# An antibody Fv against a ClpX-type ZB domain-containing protein

The target is a ClpX-type ZB domain-containing protein from an unclassified member of Candidatus Rokubacteria, and its sequence here may cover just one domain.

Target: MGDADNRRPQLDVGIEALIEEMVPEALCDACLAFAFEVALDDVHAAVPRVLQASLRFTRKSSECFRCARTLELLTMR

Starting Fv: VH: QVQLVQSGAEVKKPGASVKVSCKAFGYNVTSRAIHWVRQAPGQGLEWVGWISIRYDYTNYAQKFQGRVTMTRDTSISTAYMELSRLRSDDTAVYYCARTRRKSPPFSIWGQGTMVTVSS VL: DIQMTQSPSSVSASVGDRVTIACRASESIFKALNWYQQRPGKAPQLLIYAASKLQSGVPSRFSGSGSGTDFTLTINSLQPEDFATYYCQQDLVVSKTFGGGTKLEIK

Co-folded model of the target and the binder:
């Protein structure tokens, strides 16, 4: 069995990588689901793990770069 | 200002491997992802994959899955793309590209590396 | 994969002309569509992102429009430096896809 702390889910790592690349823009959870071709529920589970794993990320009310809706977005501090 | 400088042209035989480098110069370059795009002579652009420098996260286009490996060396601000089991139809110019702050699409491109695969 | 279809594959035009290039996605990509210009022997350059947003330093004679599946690049009053190949690209998903290109030639 691998060390769970050292083997983060690929989706979580991918989300962090994508959000960092998009600064200062951000995506809502639905658009993240589109980007990674996963179910929205998978993103809803992943984002809390990302927030727990790193103080570099936060939730902020902002306009989604893709859909233009104003929602609580995963952003970088 | 960020610049991407790629390794020189390569001539390879079918079945060999090639490793192309992309060195970044400028502000905070070690944290930005590098994408690889190729262009066969007279043909269009084809996305190969990307690597996140900070997270060592990779994603490859399906047609290259199993033949391409992207790596990085953060100490020298360099990303690499290695393509194995080369075929003549892998002959192309290989570009590295990245995003820029406030400009998410590929706004910064390397000069390209010609890889020729011939007997 | 999301397939991107450009039309026409080539177009001949004169300096001063207005040219329109079309790009169609195989499924809705909302506004996740970029346009690149490539001059012979050069790396591509970003022109337009998010379907209609002009990249810094790009002349205002370039414009983009569309959403969903149908997108258009328009070049008003063509200049000699505009004779190049143009590519659309979807960036909705991580696995990017480019259109086949449209070569703009001088008449």
């Amino acid at each position: 069995m691998g060390d769970a702390d050292n083997r983060r889910p690929q989706l979580d790592v991918g989300i962090e990588a994508l959000i960092e690349e998009m600064v200062p823009e951000a995506l809502c959870d639905a658009c993240l689901a589109f980007a990674f071709e996963v179910a929205l529920d998978d993103v809803h589970a992943a984002v809390p793990r990302v927030l727990q794993a790193s103080l570099r990320f936060t939730r902020k009310s902002s306009e989604c770069f893709r859909c233009a809706r104003t929602l609580e977005l995963l952003t970088m501090r | 200002q960020v610049q991407l400088v790629q390794s020189g042209a390569e001539v390879k035989k079918p079945g060999a491997s090639v490793k192309v480098s992309c060195k970044a110069f400028g502000y905070n370059v070690t944290s930005r992802a590098i994408h690889w795009v190729r262009q066969a002579p007279g043909q269009g652009l084809e996305w190969v994959g990307w690597i996140s420098i900070r997270y060592d996260y990779t994603n490859y286009a399906q047609k290259f899955q199993g033949r391409v490996t992207m790596t990085r060396d953060t100490s020298i601000s360099t990303a690499y793309m290695e393509l194995s089991r080369l075929r003549s139809d892998d002959t192309a110019v290989y570009y590295c590209a990245r995003t820029r702050r406030k400009s998410p699409p590929f706004s910064i491109w390397g000069q390209g590396t010609m890889v020729t695969v011939s007997s | 994969d999301i397939q991107m279809t450009q039309s026409p594959s080539s177009v001949s035009a004169s300096v001063g002309d207005r040219v329109t290039i079309a790009c169609r996605a195989s499924e809705s990509i909302f506004k996740a569509l970029n346009w690149y210009q490539q001059r012979p022997g050069k790396a591509p350059q970003l022109l337009i992102y998010a379907a209609s947003k002009l990249q810094s330093g790009v002349p205002s004679r370039f414009s983009g429009s569309g959403s969903g599946t149908d997108f258009t690049l328009t070049i008003n009053s063509l200049q000699p430096e505009d004779f190049a190949t143009y590519y659309c690209q979807q960036d909705l998903v991580v696995s990017k896809t480019f259109g086949g290109g449209t070569k703009l030639e001088i008449k």

Residues are numbered sequentially along each chain, not by an antibody scheme. All structures are computed, and every verdict on binding comes from a prediction about the interface, not from a measurement.

The site has two parts. The heavy chain lies along a target helix that presents Val13, Gly14 and Ala17 beside the acidic Glu16, Glu20 and Glu21, then runs into a loop at Val23 and Pro24. The light chain meets the target's Phe34, Ala35, Phe36 and Glu37, along with a loop bearing Phe65 and Arg66. Each mutant is made from, and compared with, the working design, meaning the best so far.

## The acidic helix and its surroundings

We begin with heavy-chain Lys102 to Gly, in CDR-H3, where the lysine rests against target Pro24. The modelled interaction gets stronger, and Gly102 enters the working design. The glycine only grazes target Val23 and Pro24, so added packing is an unlikely explanation. Shedding a long side chain and freeing the backbone probably lets the two loops sit together more comfortably.

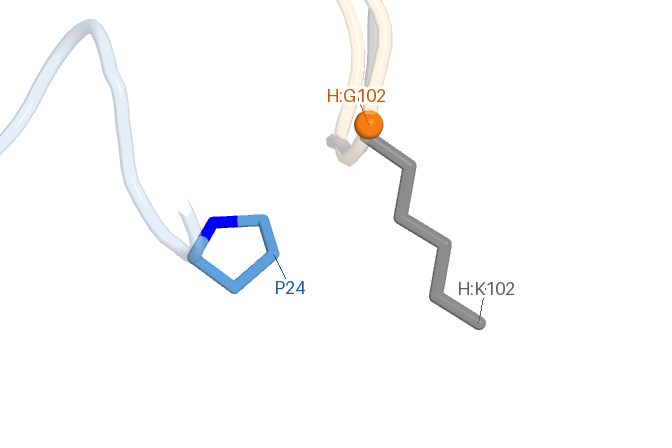
Heavy-chain Lys102 to Gly beside target Pro24, with the old side chain in gray, the new residue in orange and the target in blue. Throughout, dashed lines are the polar contacts of just the one model drawn; the text goes by what most predictions agree on, which may be fewer bonds.

The next mutant pairs heavy-chain Arg101 to Ser with light-chain Val94 to Ile. Arg101 brushes target Val23 and Pro24, while Val94 lies against target Ala35 and Phe36 and shares a main-chain hydrogen bond with Ala35. Predicted binding is essentially unchanged, and neither substitution is kept. Ser101 has no lasting contact, and Ile94 does everything the valine did, as one might expect of a similar side chain on a residue held by its backbone.

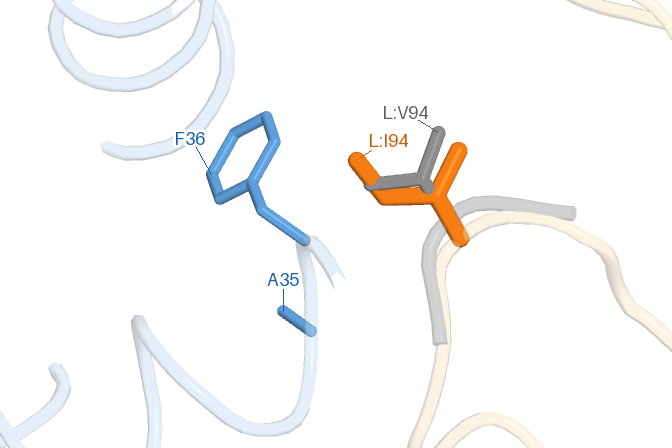
Light-chain Val94 to Ile with target Ala35 and Phe36.

Heavy-chain Ala33 to Tyr comes together with heavy-chain Arg101 to Lys. The alanine's backbone hydrogen-bonds to target Glu21, and the arginine, as before, skims the loop beyond it. This pair is predicted to impair binding severely and is dropped. The mutant cannot be placed reliably on the target, so there are no new contacts to read. A tyrosine may well be too large so close to the helix, but its effect is not separated from the lysine's.

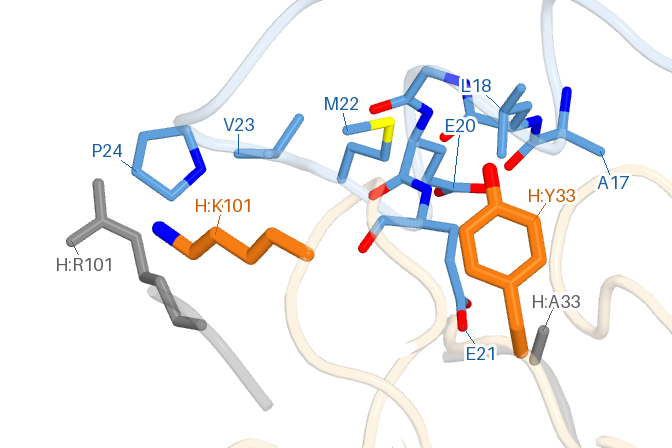
Heavy-chain Ala33 to Tyr and Arg101 to Lys, overlaid on the working design's pose, with target residues Ala17 through Pro24.

Another mutant spans both chains, with heavy-chain Arg32 to Tyr and light-chain Val93 to Asn. Arg32 leans on target Glu21 and hydrogen-bonds to its backbone, and Val93 sits against target Glu37. The modelled interaction becomes far weaker, so the working design stands. Tyr32 finds no stable partner, and Asn93 only just reaches target Phe34 and Arg66. The whole pose shifts: light-chain Phe30 moves from target Phe34 to Arg66 and Cys67, and light-chain Asp91 loses its salt bridge to target Arg66. Either substitution, or both, could be responsible.

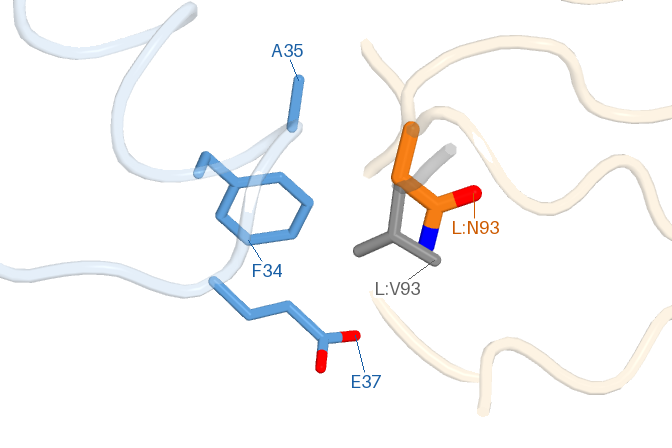
Light-chain Val93 to Asn with target Phe34, Ala35 and Glu37.

Heavy-chain Ser31 to Thr adds a methyl group to a CDR-H1 residue in glancing contact with target Glu20. It makes no real difference to predicted binding, and the serine stays. Thr31 skims target Glu20 and Glu21, while a hydrogen bond from heavy-chain His35 to Glu21 disappears. The position seems too peripheral for so small a change to matter.

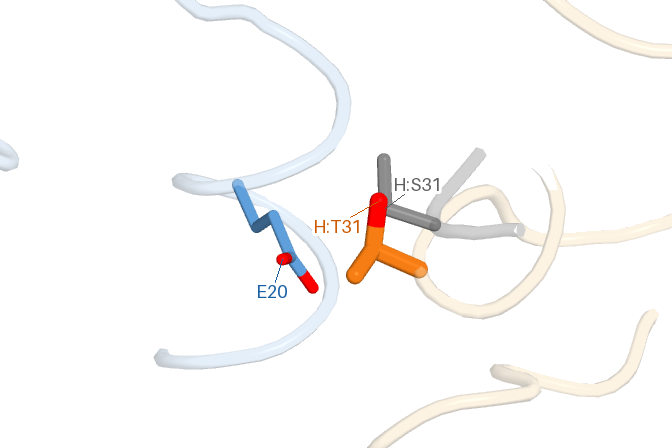
Heavy-chain Ser31 to Thr next to target Glu20.

In CDR-H2, heavy-chain Trp50 to Phe alters the ring that covers target Ala17. The modelled interaction weakens sharply, and tryptophan is retained. Phe50 makes no consistent contact with the target. An alanine projects very little from a helix, so it probably takes the larger indole to reach it. Light-chain Tyr49 also leaves target Phe65, but that happens without penalty in the Ser101 and Ile94 mutant, which points back to the ring itself.

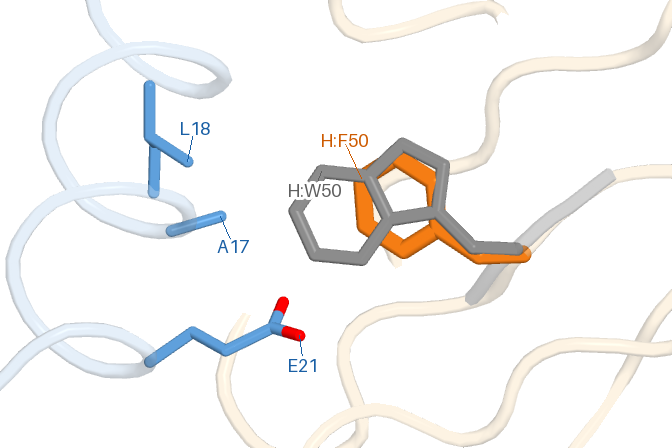
Heavy-chain Trp50 to Phe with target Ala17, Leu18 and Glu21.

## The charged contacts of CDR-L3 and CDR-H2

Light-chain Asp91 to Leu replaces a residue that holds target Arg66 by a salt bridge and by a hydrogen bond from its own backbone. Predicted binding stays about level, and Asp91 remains. Leu91 does not engage the target, and light-chain Ala32 comes away from target Arg66. Meanwhile, light-chain Ile2 and Glu27 take over from Phe30 against target Phe34. That rearrangement may offset the loss, or the salt bridge may contribute little to begin with.

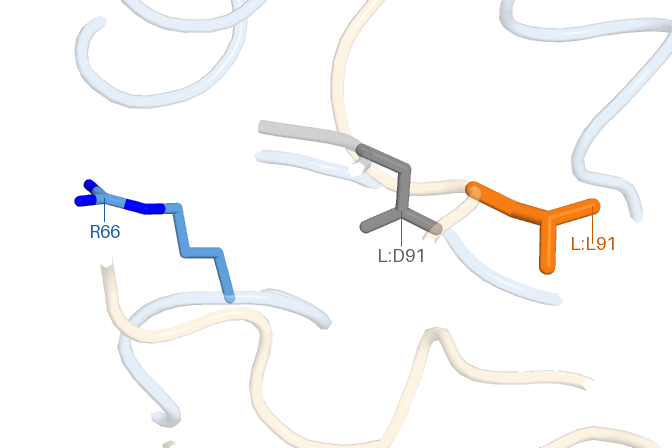
Light-chain Asp91 to Leu beside target Arg66.

Two residues along, light-chain Val93 to Arg changes the side chain lying against target Glu37. This is predicted to improve binding, and Arg93 joins Gly102 in the working design. The arginine keeps that packing, adds a salt bridge to Glu37 and hydrogen-bonds to the backbone of target Phe34. Giving the carboxylate a charged partner apparently outweighs some heavy-chain losses, including the hydrogen bonds from His35 to target Glu21 and from Tyr55 to target Glu16.

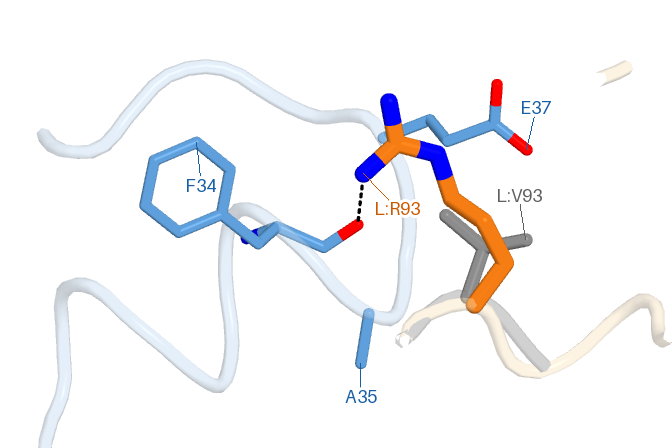
Light-chain Val93 to Arg with target Phe34, Ala35 and Glu37.

Heavy-chain Arg54 to Tyr falls in a mixed environment, since the arginine forms a salt bridge with target Glu20 but also presses against the like-charged target Arg56. The modelled interaction gets weaker, and the mutant is set aside. Tyr54 still contacts Glu20, without the charge pairing, and the heavy-chain contacts around target Glu21 reshuffle. The attraction to Glu20 is likely worth more than the repulsion from Arg56 costs.

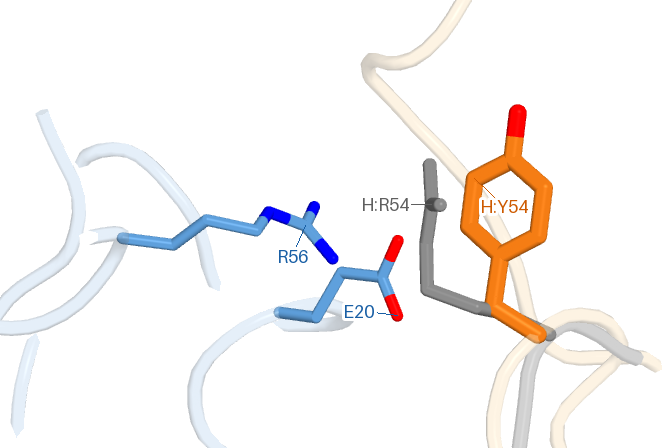
Heavy-chain Arg54 to Tyr with target Glu20 and Arg56.

Heavy-chain Arg54 to Lys is then combined with light-chain Arg93 to Asn, changing the salt-bridge partners of target Glu20 and Glu37, respectively. A large loss of binding is predicted, and both arginines stay. No dependable pose emerges to explain it. Asparagine cannot form a salt bridge, and lysine keeps the charge with less reach and fewer hydrogen-bond donors, so both halves of the interface could suffer.

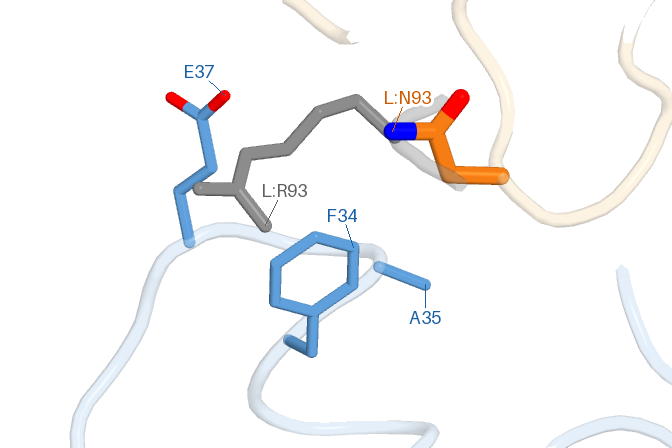
Light-chain Arg93 to Asn with target Phe34, Ala35 and Glu37.

Within the light chain, Ala32 to Arg is paired with Arg93 to Tyr. Ala32 abuts target Arg66, while Arg93 links target Glu37 and the Phe34 backbone. The modelled interaction is much weaker, and neither substitution goes forward. Light-chain Arg32 settles against target Phe65, and Tyr93 lies across target Phe34, Ala35 and Glu37 with no salt bridge. The lost charge pair and a bulky cation near target Arg66 are both plausible causes, and this mutant cannot distinguish them.

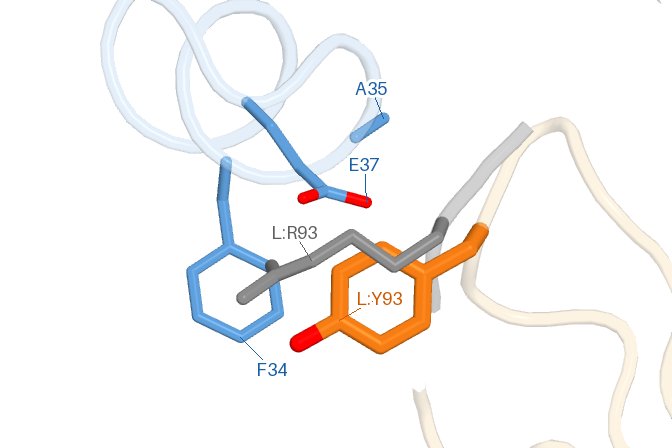
Light-chain Arg93 to Tyr with target Phe34, Ala35 and Glu37.

## The Phe34 to Glu37 patch and the CDR-H1 rim

Light-chain Leu92 to Ala and Ser95 to Arg arrive together in CDR-L3. The leucine rests on target Phe34, and the serine has no regular contact. The pair is predicted to improve binding, and both enter the working design. Ala92 touches target Arg66 as well as Phe34, while Arg95 comes just within reach of target Glu37. Light-chain Phe30 moves from Phe34 to Arg66, light-chain Ile2 arrives at Phe34, and heavy-chain Tyr55 regains its hydrogen bond to target Glu16. A smaller residue may let the loop seat more closely, and extra positive charge may suit the glutamate, but neither can be credited alone.

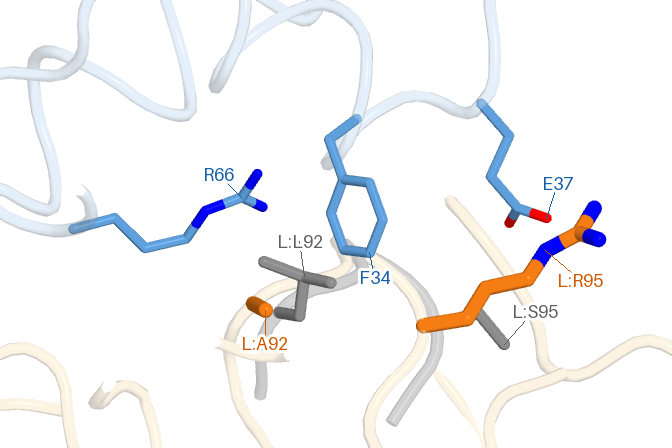
Light-chain Leu92 to Ala and Ser95 to Arg with target Phe34, Glu37 and Arg66.

On this background comes light-chain Arg93 to His. The arginine now lies along target Phe34, Ala35 and Glu37, with its salt bridge and hydrogen bond intact. The modelled interaction weakens, so Arg93 is kept. His93 hydrogen-bonds to target Glu37 and the Ala35 backbone, and light-chain Arg95 takes up a salt bridge with Glu37. Even with that help, a shorter and mostly neutral side chain seems unable to match arginine's combination of charge and reach.

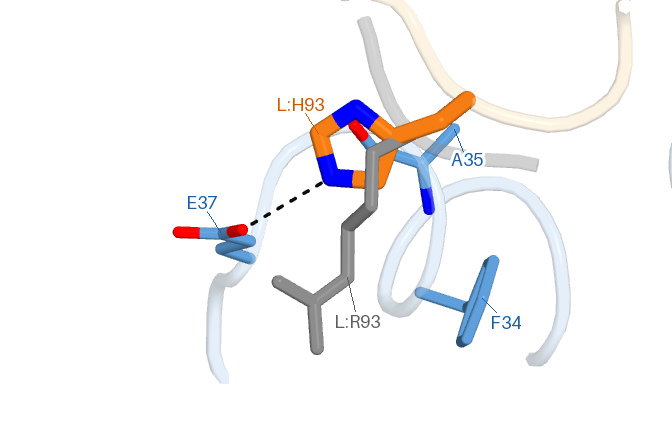
Light-chain Arg93 to His with target Phe34, Ala35 and Glu37.

Heavy-chain Val29 to Phe enlarges a CDR-H1 residue that has no persistent contact with the target. Predicted binding hardly moves, and the valine stays. Phe29 is likewise out of contact, which probably explains the indifference. Heavy-chain Arg54 stops pressing on target Arg56, with no evident consequence.

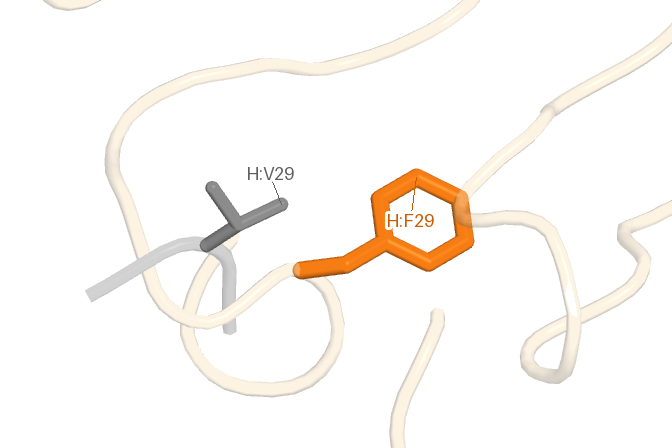
Heavy-chain Val29 to Phe, with the earlier binder overlaid on the mutant's pose and no target residue near enough to draw.

Heavy-chain Ser31 to Tyr is coupled with light-chain Val94 to Tyr. Here Ser31 grazes target Glu21, and Val94 still nestles against target Ala35 and Phe36. The combination is predicted to impair binding and is not adopted. Tyr31 makes only slight contact with target Glu20. Tyr94 keeps the main-chain hydrogen bond to Ala35 and the contact with Phe36, but no longer packs against Ala35. The ring may fit this spot less well than valine or isoleucine, though Tyr31 could share the blame.

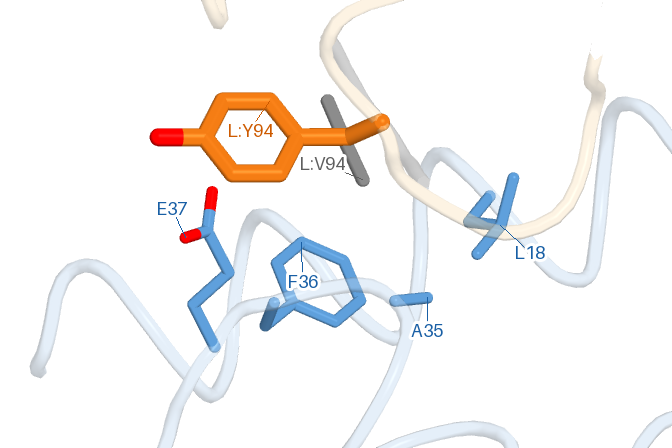
Light-chain Val94 to Tyr with target Leu18, Ala35, Phe36 and Glu37.

## The whole interface

The best design carries heavy-chain Lys102 to Gly and light-chain Leu92 to Ala, Val93 to Arg and Ser95 to Arg. Its pose is confidently predicted, and its modelled interaction is far stronger than that of the starting Fv.

Best Fv: VH: QVQLVQSGAEVKKPGASVKVSCKAFGYNVTSRAIHWVRQAPGQGLEWVGWISIRYDYTNYAQKFQGRVTMTRDTSISTAYMELSRLRSDDTAVYYCARTRRGSPPFSIWGQGTMVTVSS VL: DIQMTQSPSSVSASVGDRVTIACRASESIFKALNWYQQRPGKAPQLLIYAASKLQSGVPSRFSGSGSGTDFTLTINSLQPEDFATYYCQQDARVRKTFGGGTKLEIK

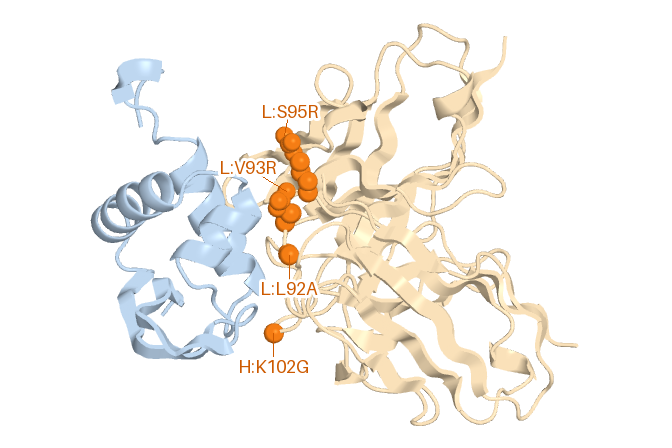
The final complex, with the target in pale blue, the binder in pale orange and side chains that differ from the start as orange spheres.

Along the acidic helix, the predictions favor large aromatics over the small residues and polar partners for the glutamates. Heavy-chain Trp50, Tyr55 and Tyr57 together cover target Val13, Gly14 and Ala17, although only the tryptophan is tested by substitution. Heavy-chain Arg54 pairs with target Glu20, and heavy-chain Arg32, Ala33 and Thr99 hydrogen-bond to target Glu21. Glycine is preferred to lysine at heavy-chain position 102, where the final model shows a main-chain hydrogen bond to target Val23.

On the light-chain side, they favor Arg93 facing target Glu37 and a compact, branched residue at position 94, valine or isoleucine, against target Ala35 and Phe36. Light-chain Ala92 and Arg95 are favored as a pair, whereas the salt bridge from light-chain Asp91 appears dispensable.

The clearest things to avoid, by these predictions, are a smaller ring at heavy-chain position 50 and the loss of arginine at heavy-chain 54 or light-chain 93. Tyrosine at heavy-chain 32 or 33 or light-chain 94, and arginine at light-chain 32, also look risky, though each is seen only alongside another substitution.